# Fitting a nanobody to a DUF2750 domain

A binder at this site had to cover an oily surface while accommodating the charges around it. The target, a DUF2750 domain-containing protein from Geodermatophilus sp. TF02-6, presented tryptophan, leucine and valine side chains on helices and strands, bordered by arginines, acidic residues and exposed backbone.

Target sequence: MHQGPQRRSPVPQERLWRQVAAQRGLWGWGDADGVVPWSDDEGREAVPLWTSPEPAEAESRAGAEPGEAPVFLDLDTLLDAVGDWLAAGVTLATLRSEDGRRLPVPLGPS

Starting nanobody: QVQLVESGGGLVQAGGSLRLSCAASGSISKAVFMGWYRQAPGKQRELVAAIFLGILTMYADSVKGRFTLSRDNAKNTVYLQMNSLKPEDTAVYYCNVGDPEDYWGQGTQVTVSS

Here is the predicted structure of the unmutated complex.
Amino acid sequence: MHQGPQRRSPVPQERLWRQVAAQRGLWGWGDADGVVPWSDDEGREAVPLWTSPEPAEAESRAGAEPGEAPVFLDLDTLLDAVGDWLAAGVTLATLRSEDGRRLPVPLGPS
Amino acid sequence: QVQLVESGGGLVQAGGSLRLSCAASGSISKAVFMGWYRQAPGKQRELVAAIFLGILTMYADSVKGRFTLSRDNAKNTVYLQMNSLKPEDTAVYYCNVGDPEDYWGQGTQVTVSS
Repeated sequence: MHQGPQRRSPVPQERLWRQVAAQRGLWGWGDADGVVPWSDDEGREAVPLWTSPEPAEAESRAGAEPGEAPVFLDLDTLLDAVGDWLAAGVTLATLRSEDGRRLPVPLGPS
Repeated sequence: QVQLVESGGGLVQAGGSLRLSCAASGSISKAVFMGWYRQAPGKQRELVAAIFLGILTMYADSVKGRFTLSRDNAKNTVYLQMNSLKPEDTAVYYCNVGDPEDYWGQGTQVTVSS
């Protein structure tokens, strides 16, 4: 039995997918020139995409350049951006949630 | 209005394969969510696999490596290829398409015998 006010729980994977569908887009980190992939320590590139702007801010602000902020990519913008990323050889995104989960997801049509 | 018709369910031995199809009566090319849920008796419905935003394909951990989601926009059809089936995959499988409103099929039964 839970005691007291509602406790914070991890967001289930299904809830994450439904949130993405409901908002018709994803958040990235960038500026007027767009959102760019991040590289890991092994040089593998992935586009960080968040389900909400708060974790995008929390993960990105410390290393941010002036003018960078959370950027909402609606469905049409995201589809166009994926085309550009695939053309540049970037085939992976990392879907990120408020609870710190990071899910690698392939970009492109299945 | 979009109507969804599932097919391809049935009885199969453990380790076998089935391919589910979900035919939509209208265009699904800009649907924000297309996928499959399943529900076993006495359990909550769970998401199995989905394509969202037309570009992101995700799987439940329990089916990764065994199930493959695909679509054919020209035929307005979503597919779920299910390999290496296990008895715990036994459920009614429902197609779901989100385009501001959720549309659901009537479900197709998958039964995996040991």

All structures and binding effects described here were computed, not measured. Numbering runs sequentially along each chain, without an antibody scheme. Mutations were always in the nanobody, and the contact partners named belong to the target. Each variant was built on and compared with the baseline, the best design up to that point.

## V32D/D102H

In CDR1, V32 rested against target A21 and R24; in CDR3, D102 formed a salt bridge with R18. The pair was predicted to weaken binding and was dropped. No reliable complex emerged, so any cost of placing a carboxylate against A21 remained conjecture.

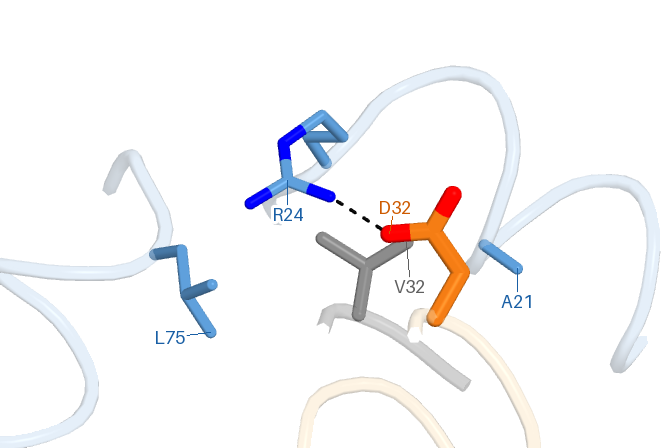
V32D near target A21, R24 and L75, with the old side chain gray, the new one orange and target residues blue. Only one of the repeated predictions is pictured each time, with dashes for its possible hydrogen bonds; the text counts only contacts that most of the models share.

## V32T/I55V

V32 again started against A21 and R24, while I55 in CDR2 touched target L78, L79 and V82. Predicted affinity rose, making this the baseline. Both replacements kept those partners, and V55 added a backbone hydrogen bond with G108. The smaller valine may have let the backbones approach, though T32 could also have contributed.

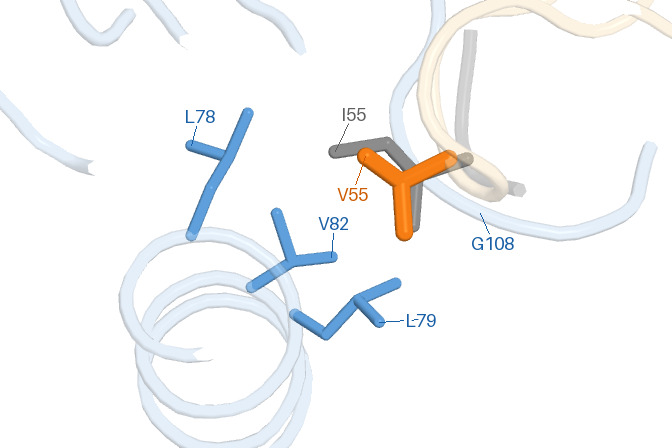
I55V with target L78, L79, V82 and G108.

## V55L/Y59W

V55 held that hydrophobic patch and the G108 bond, whereas Y59 only grazed target W17. These mutations were computed to be strongly unfavorable and were discarded. The complex could not be modelled with confidence; crowding by either larger residue was one possibility.

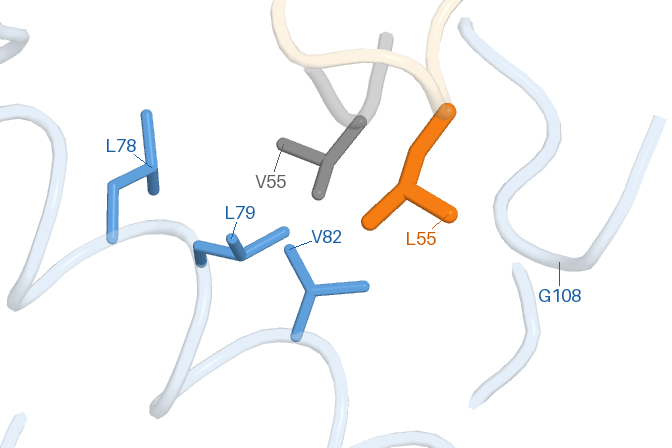
V55L with target L78, L79, V82 and G108.

## G54K/T57I

G54 scarcely reached target L79, and T57 shared a backbone hydrogen bond with P106. The variant was expected to enhance affinity and became the baseline. K54 lay against L75 and L79, while I57 kept the bond and touched G108. Nanobody F52 also gained V105, and L53 gained A21. Added nonpolar contact probably helped: beneath its charged tip, lysine is a hydrocarbon chain.

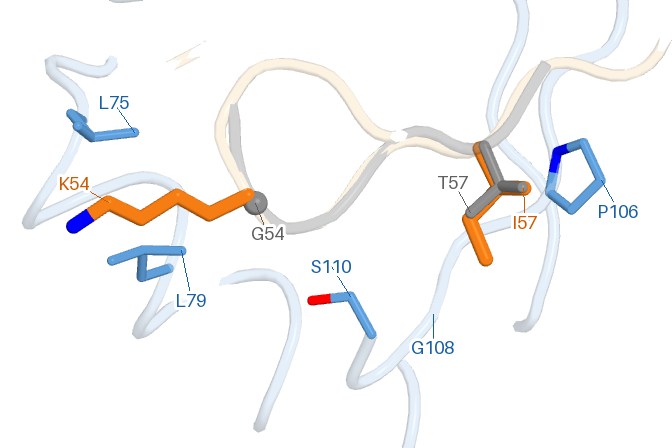
G54K/T57I with target L75, L79, P106, G108 and S110.

## L53F/D99N

L53 nestled among target V20, A21, R24, G25, L26, L75 and L78, while D99 had only marginal contact with R24. Predicted affinity fell sharply, and the baseline stood. With no trustworthy model of the complex, a poor fit of the rigid phenyl ring could only be suspected.

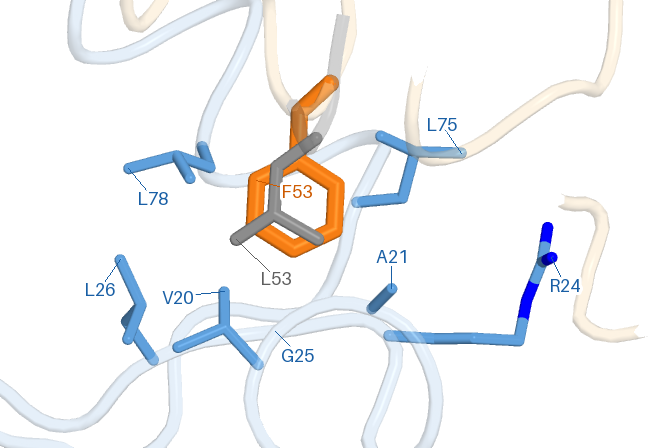
L53F with target V20, A21, R24, G25, L26, L75 and L78.

## M34I/F52V

M34 had no persistent target partner; F52 touched W17, V20 and V105. This variant was far superior by the score and became the baseline. V52 contacted W17, V20 and A21, while I34 stayed off the interface. Nanobody F33 and L56 gained W17 and M58 gained Q13, although I57 lost G108. Removing the ring plausibly let neighbors close around the tryptophan, but an internal effect of I34 could not be excluded.

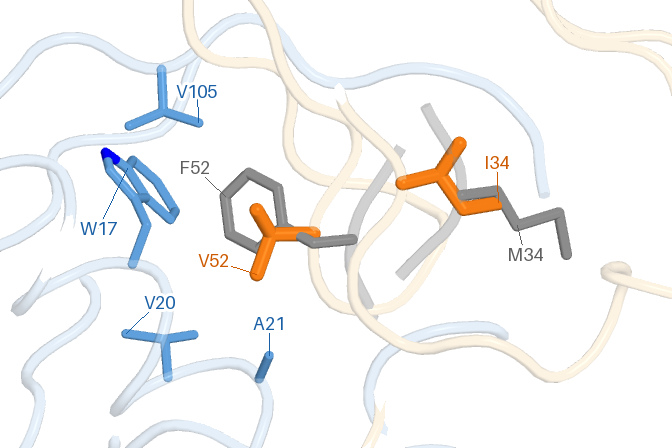
M34I/F52V with target W17, V20, A21 and V105.

## I57N/D102K

I57 lay against target P106 and bonded to its backbone; D102 paired with R18. Predicted affinity was essentially unchanged, so the baseline was retained. N57 kept both interactions and added a hydrogen bond to the P106 backbone. K102 disengaged, the nanobody's G98 backbone bonded to R18, and L53 lost L26. The salt bridge seemed dispensable, or the new bonds offset its loss.

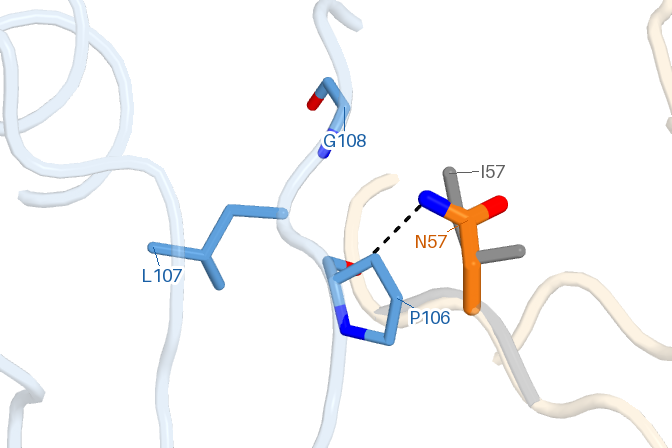
I57N with target P106, L107 and G108.

## L56Y/D102N

L56 sat against target W17 and V105, and D102 bridged to R18. The combination was predicted to weaken binding greatly and was rejected. N102 left R18. Y56 additionally reached L78, but nanobody L53 and V55 both lost that residue, and L53 lost A21. Since the previous variant tolerated losing the bridge, displacement of neighbors by tyrosine was the likelier cause.

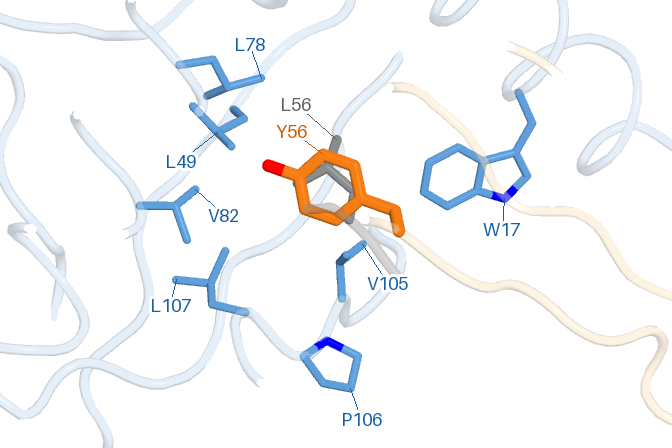
L56Y with target W17, L49, L78, V82, V105, P106 and L107.

## T32S/D102H

T32 by now both touched target A21 and hydrogen-bonded to its backbone, while D102 paired with R18. The variant was inferior by the score and was set aside. S32 preserved both interactions, and H102 hydrogen-bonded to R18 in place of the salt bridge. Nanobody F33 lost W17 and I57 lost its packing against P106, suggesting a looser fit not traceable to either mutation alone.

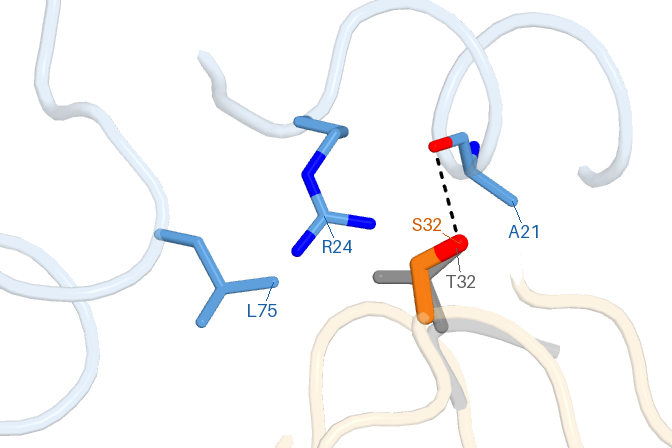
T32S with target A21, R24 and L75.

## K54N/I57V

K54 covered target L75 and L79, and I57 lay against P106. These substitutions were expected to reduce affinity and were not kept. N54 merely brushed L75 and P109; V57 retained the backbone bond but not the packing, and nanobody V55 lost S110. Both shorter side chains probably buried less nonpolar surface.

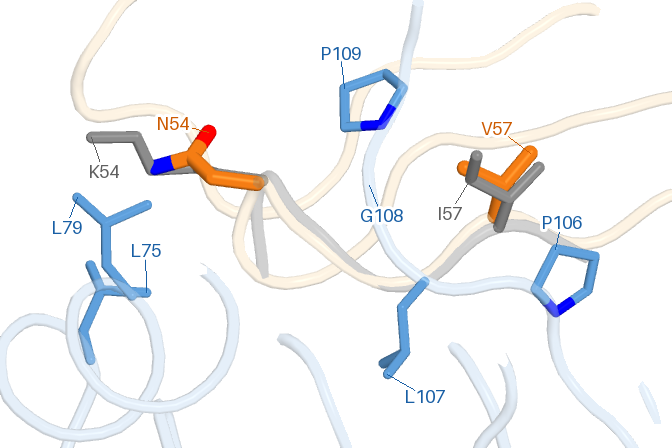
K54N/I57V with target L75, L79, P106, L107, G108 and P109.

## V52Y/G98R

V52 fitted against target W17, V20 and A21, while G98 skimmed R18. Predicted affinity dropped steeply, leaving the baseline in place. Y52 touched only W17, and R98 found no lasting partner. Although nanobody I57 regained G108, T32 lost A21 and F33 lost W17. A ring at 52 again appeared to hold neighbors away, though arginine near target R18 may also have hurt.

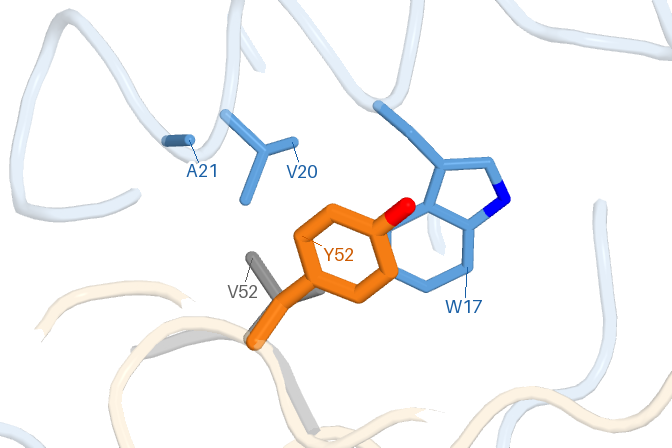
V52Y with target W17, V20 and A21.

## V55H/I57V

V55 contacted target L78, L79, V82 and S110 and bonded to G108; I57 engaged P106. The pair was computed to be highly unfavorable and was dropped. H55 added a hydrogen bond to the G108 backbone but lost L78 and S110. V57 lost the P106 bond, and nanobody K54 lost L79. One new polar contact apparently could not repay these losses.

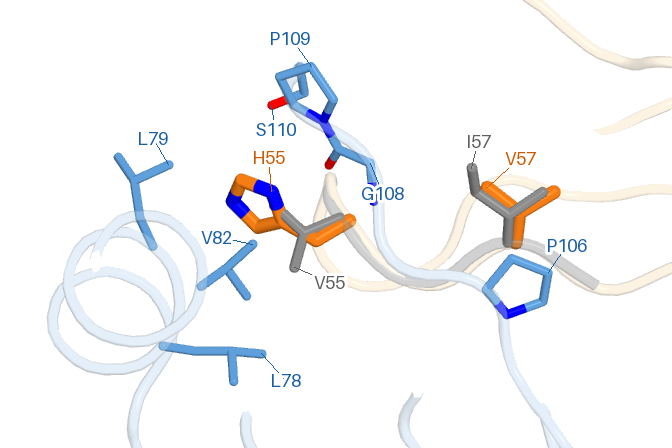
V55H/I57V with target L78, L79, V82, P106, G108, P109 and S110.

## F33L/L53F

F33 spanned target W17, R18 and A21, and L53 filled its pocket between the helices. The result was far inferior by the score and was discarded. L33 lost R18, while F53 kept leucine's partners. Nanobody Y37 lost its hydrogen bond to E14, V52 lost V20, and V55 lost L78. The larger ring at 53 may have displaced its neighbors.

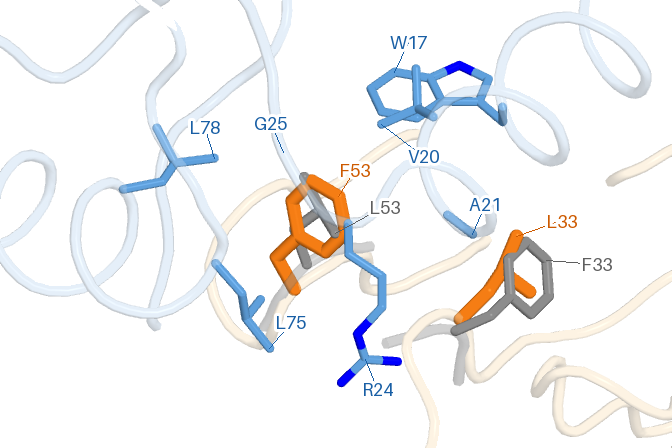
F33L/L53F with target W17, V20, A21, R24, G25, L75 and L78.

## L56K/Y59F

L56 touched target W17 and V105, while Y59 grazed Q13. A large fall in predicted affinity ruled this variant out. The nanobody settled differently: K56 kept only W17, and F59 brushed V11 and P12. Framework residues gained P10 and V11, but F33 lost W17 and V52 lost V20. A charge probably suited this hydrophobic position poorly.

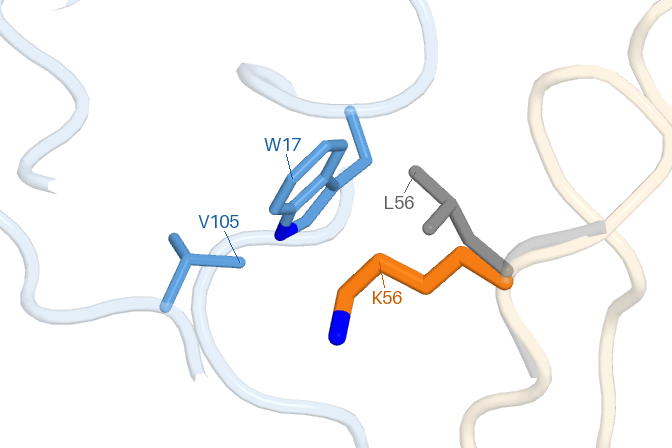
L56K with target W17 and V105, the old binder overlaid on the new pose.

## F33K/I57L

F33 covered target W17, R18 and A21, and I57 engaged P106. The mutations were expected to reduce affinity substantially and were rejected. L57 preserved the P106 interactions, but K33 put positive charge beside R18. Nanobody T32 and Y37 lost hydrogen bonds to A21 and R18, respectively. Repulsion and the missing aromatic surface were the likely causes.

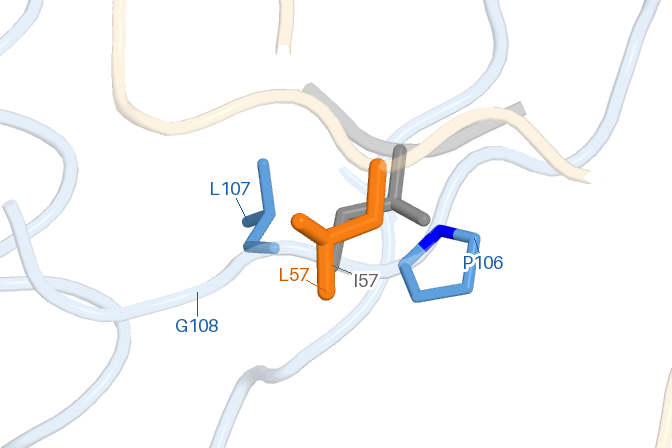
I57L with target P106, L107 and G108.

## F33D/L53A

F33 lay over target W17, R18 and A21, and L53 occupied the pocket lined by V20, L26, L75 and L78. Binding was predicted to weaken severely, so the baseline remained. No dependable arrangement was found. Aspartate could in principle complement R18, but both mutations removed hydrophobic bulk, which presumably mattered more.

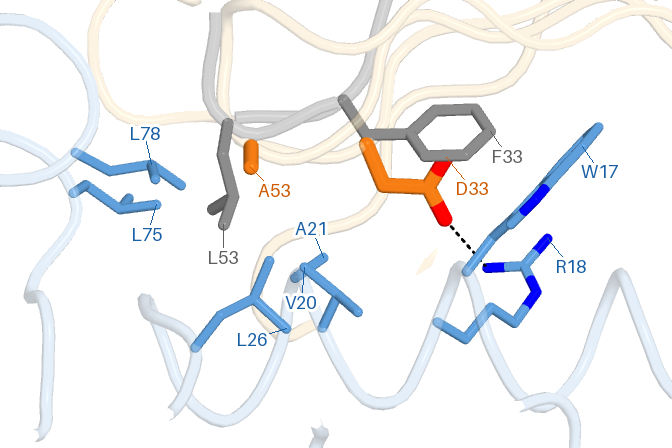
F33D/L53A with target W17, R18, V20, A21, L26, L75 and L78.

## L53F/K54F

L53 sat in its pocket, with K54 alongside on target L75 and L79. The two phenylalanines were computed to be very unfavorable and were not adopted. Both kept their predecessors' partners, and nanobody V55 lost L78. The contacts explained little of so large a decline, though every variant containing L53F had fared poorly.

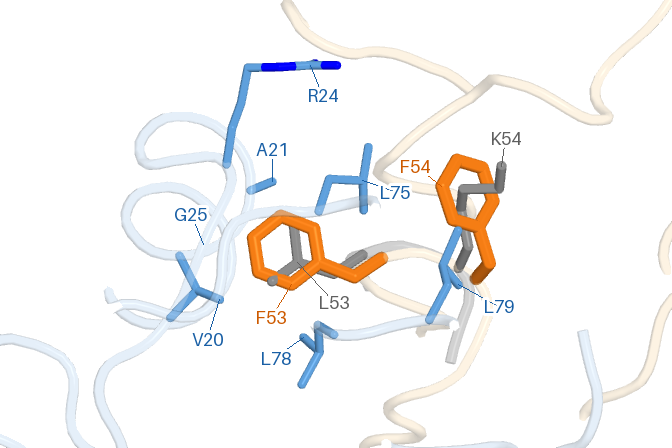
L53F/K54F with target V20, A21, R24, G25, L75, L78 and L79.

## K54R/L56R

K54 touched target L75 and L79; L56 touched W17 and V105. Predicted affinity fell markedly, and the variant was dropped. In a shifted complex, R54 formed a salt bridge with D76 but lost L79, and R56 lost V105. Nanobody F33 lost W17, and V52 lost V20 and A21. As with lysine, charge at 56 seemed to disturb the hydrophobic center.

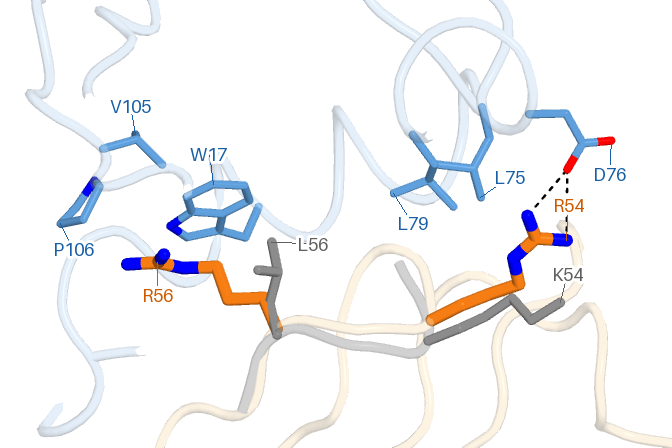
K54R/L56R with target W17, L75, D76, L79, V105 and P106, the old binder overlaid on the new pose.

## The final design

The best design carried V32T/M34I/F52V/G54K/I55V/T57I. It was far superior to the start by the score, with a confidently modelled interface.

Final nanobody: QVQLVESGGGLVQAGGSLRLSCAASGSISKATFIGWYRQAPGKQRELVAAIVLKVLIMYADSVKGRFTLSRDNAKNTVYLQMNSLKPEDTAVYYCNVGDPEDYWGQGTQVTVSS

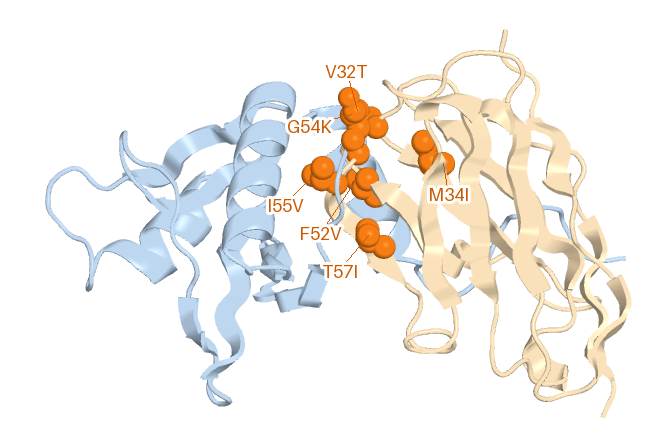
The final complex, with the target pale blue, the nanobody pale orange and mutated side chains as orange spheres.

## What this target wants

The predictions favored a closely fitted, largely aliphatic CDR2: compact V52 against target W17, V20 and A21; L53 between the helices; V55 against L78, L79 and V82; and L56 against W17 and V105. Lysine suited nanobody position 54, apparently through its long nonpolar stem. In CDR1, they favored aromatic F33 over target W17 and R18, and small, hydrogen-bonding T32 beside A21.

Polar contacts framed this center. Nanobody positions 55 and 57 bonded backbone to backbone with target G108 and P106, with isoleucine or possibly asparagine suiting 57. Nanobody Y37, N96 and D102 engaged target R18, and D99 paired with R24, although D102 appeared replaceable in one combination.

Because mutations came in pairs, individual preferences remained inferences. The predictions disfavored rings at nanobody positions 52 through 56, charges at 33 or 56, and gaining a polar bond at the expense of hydrophobic fit.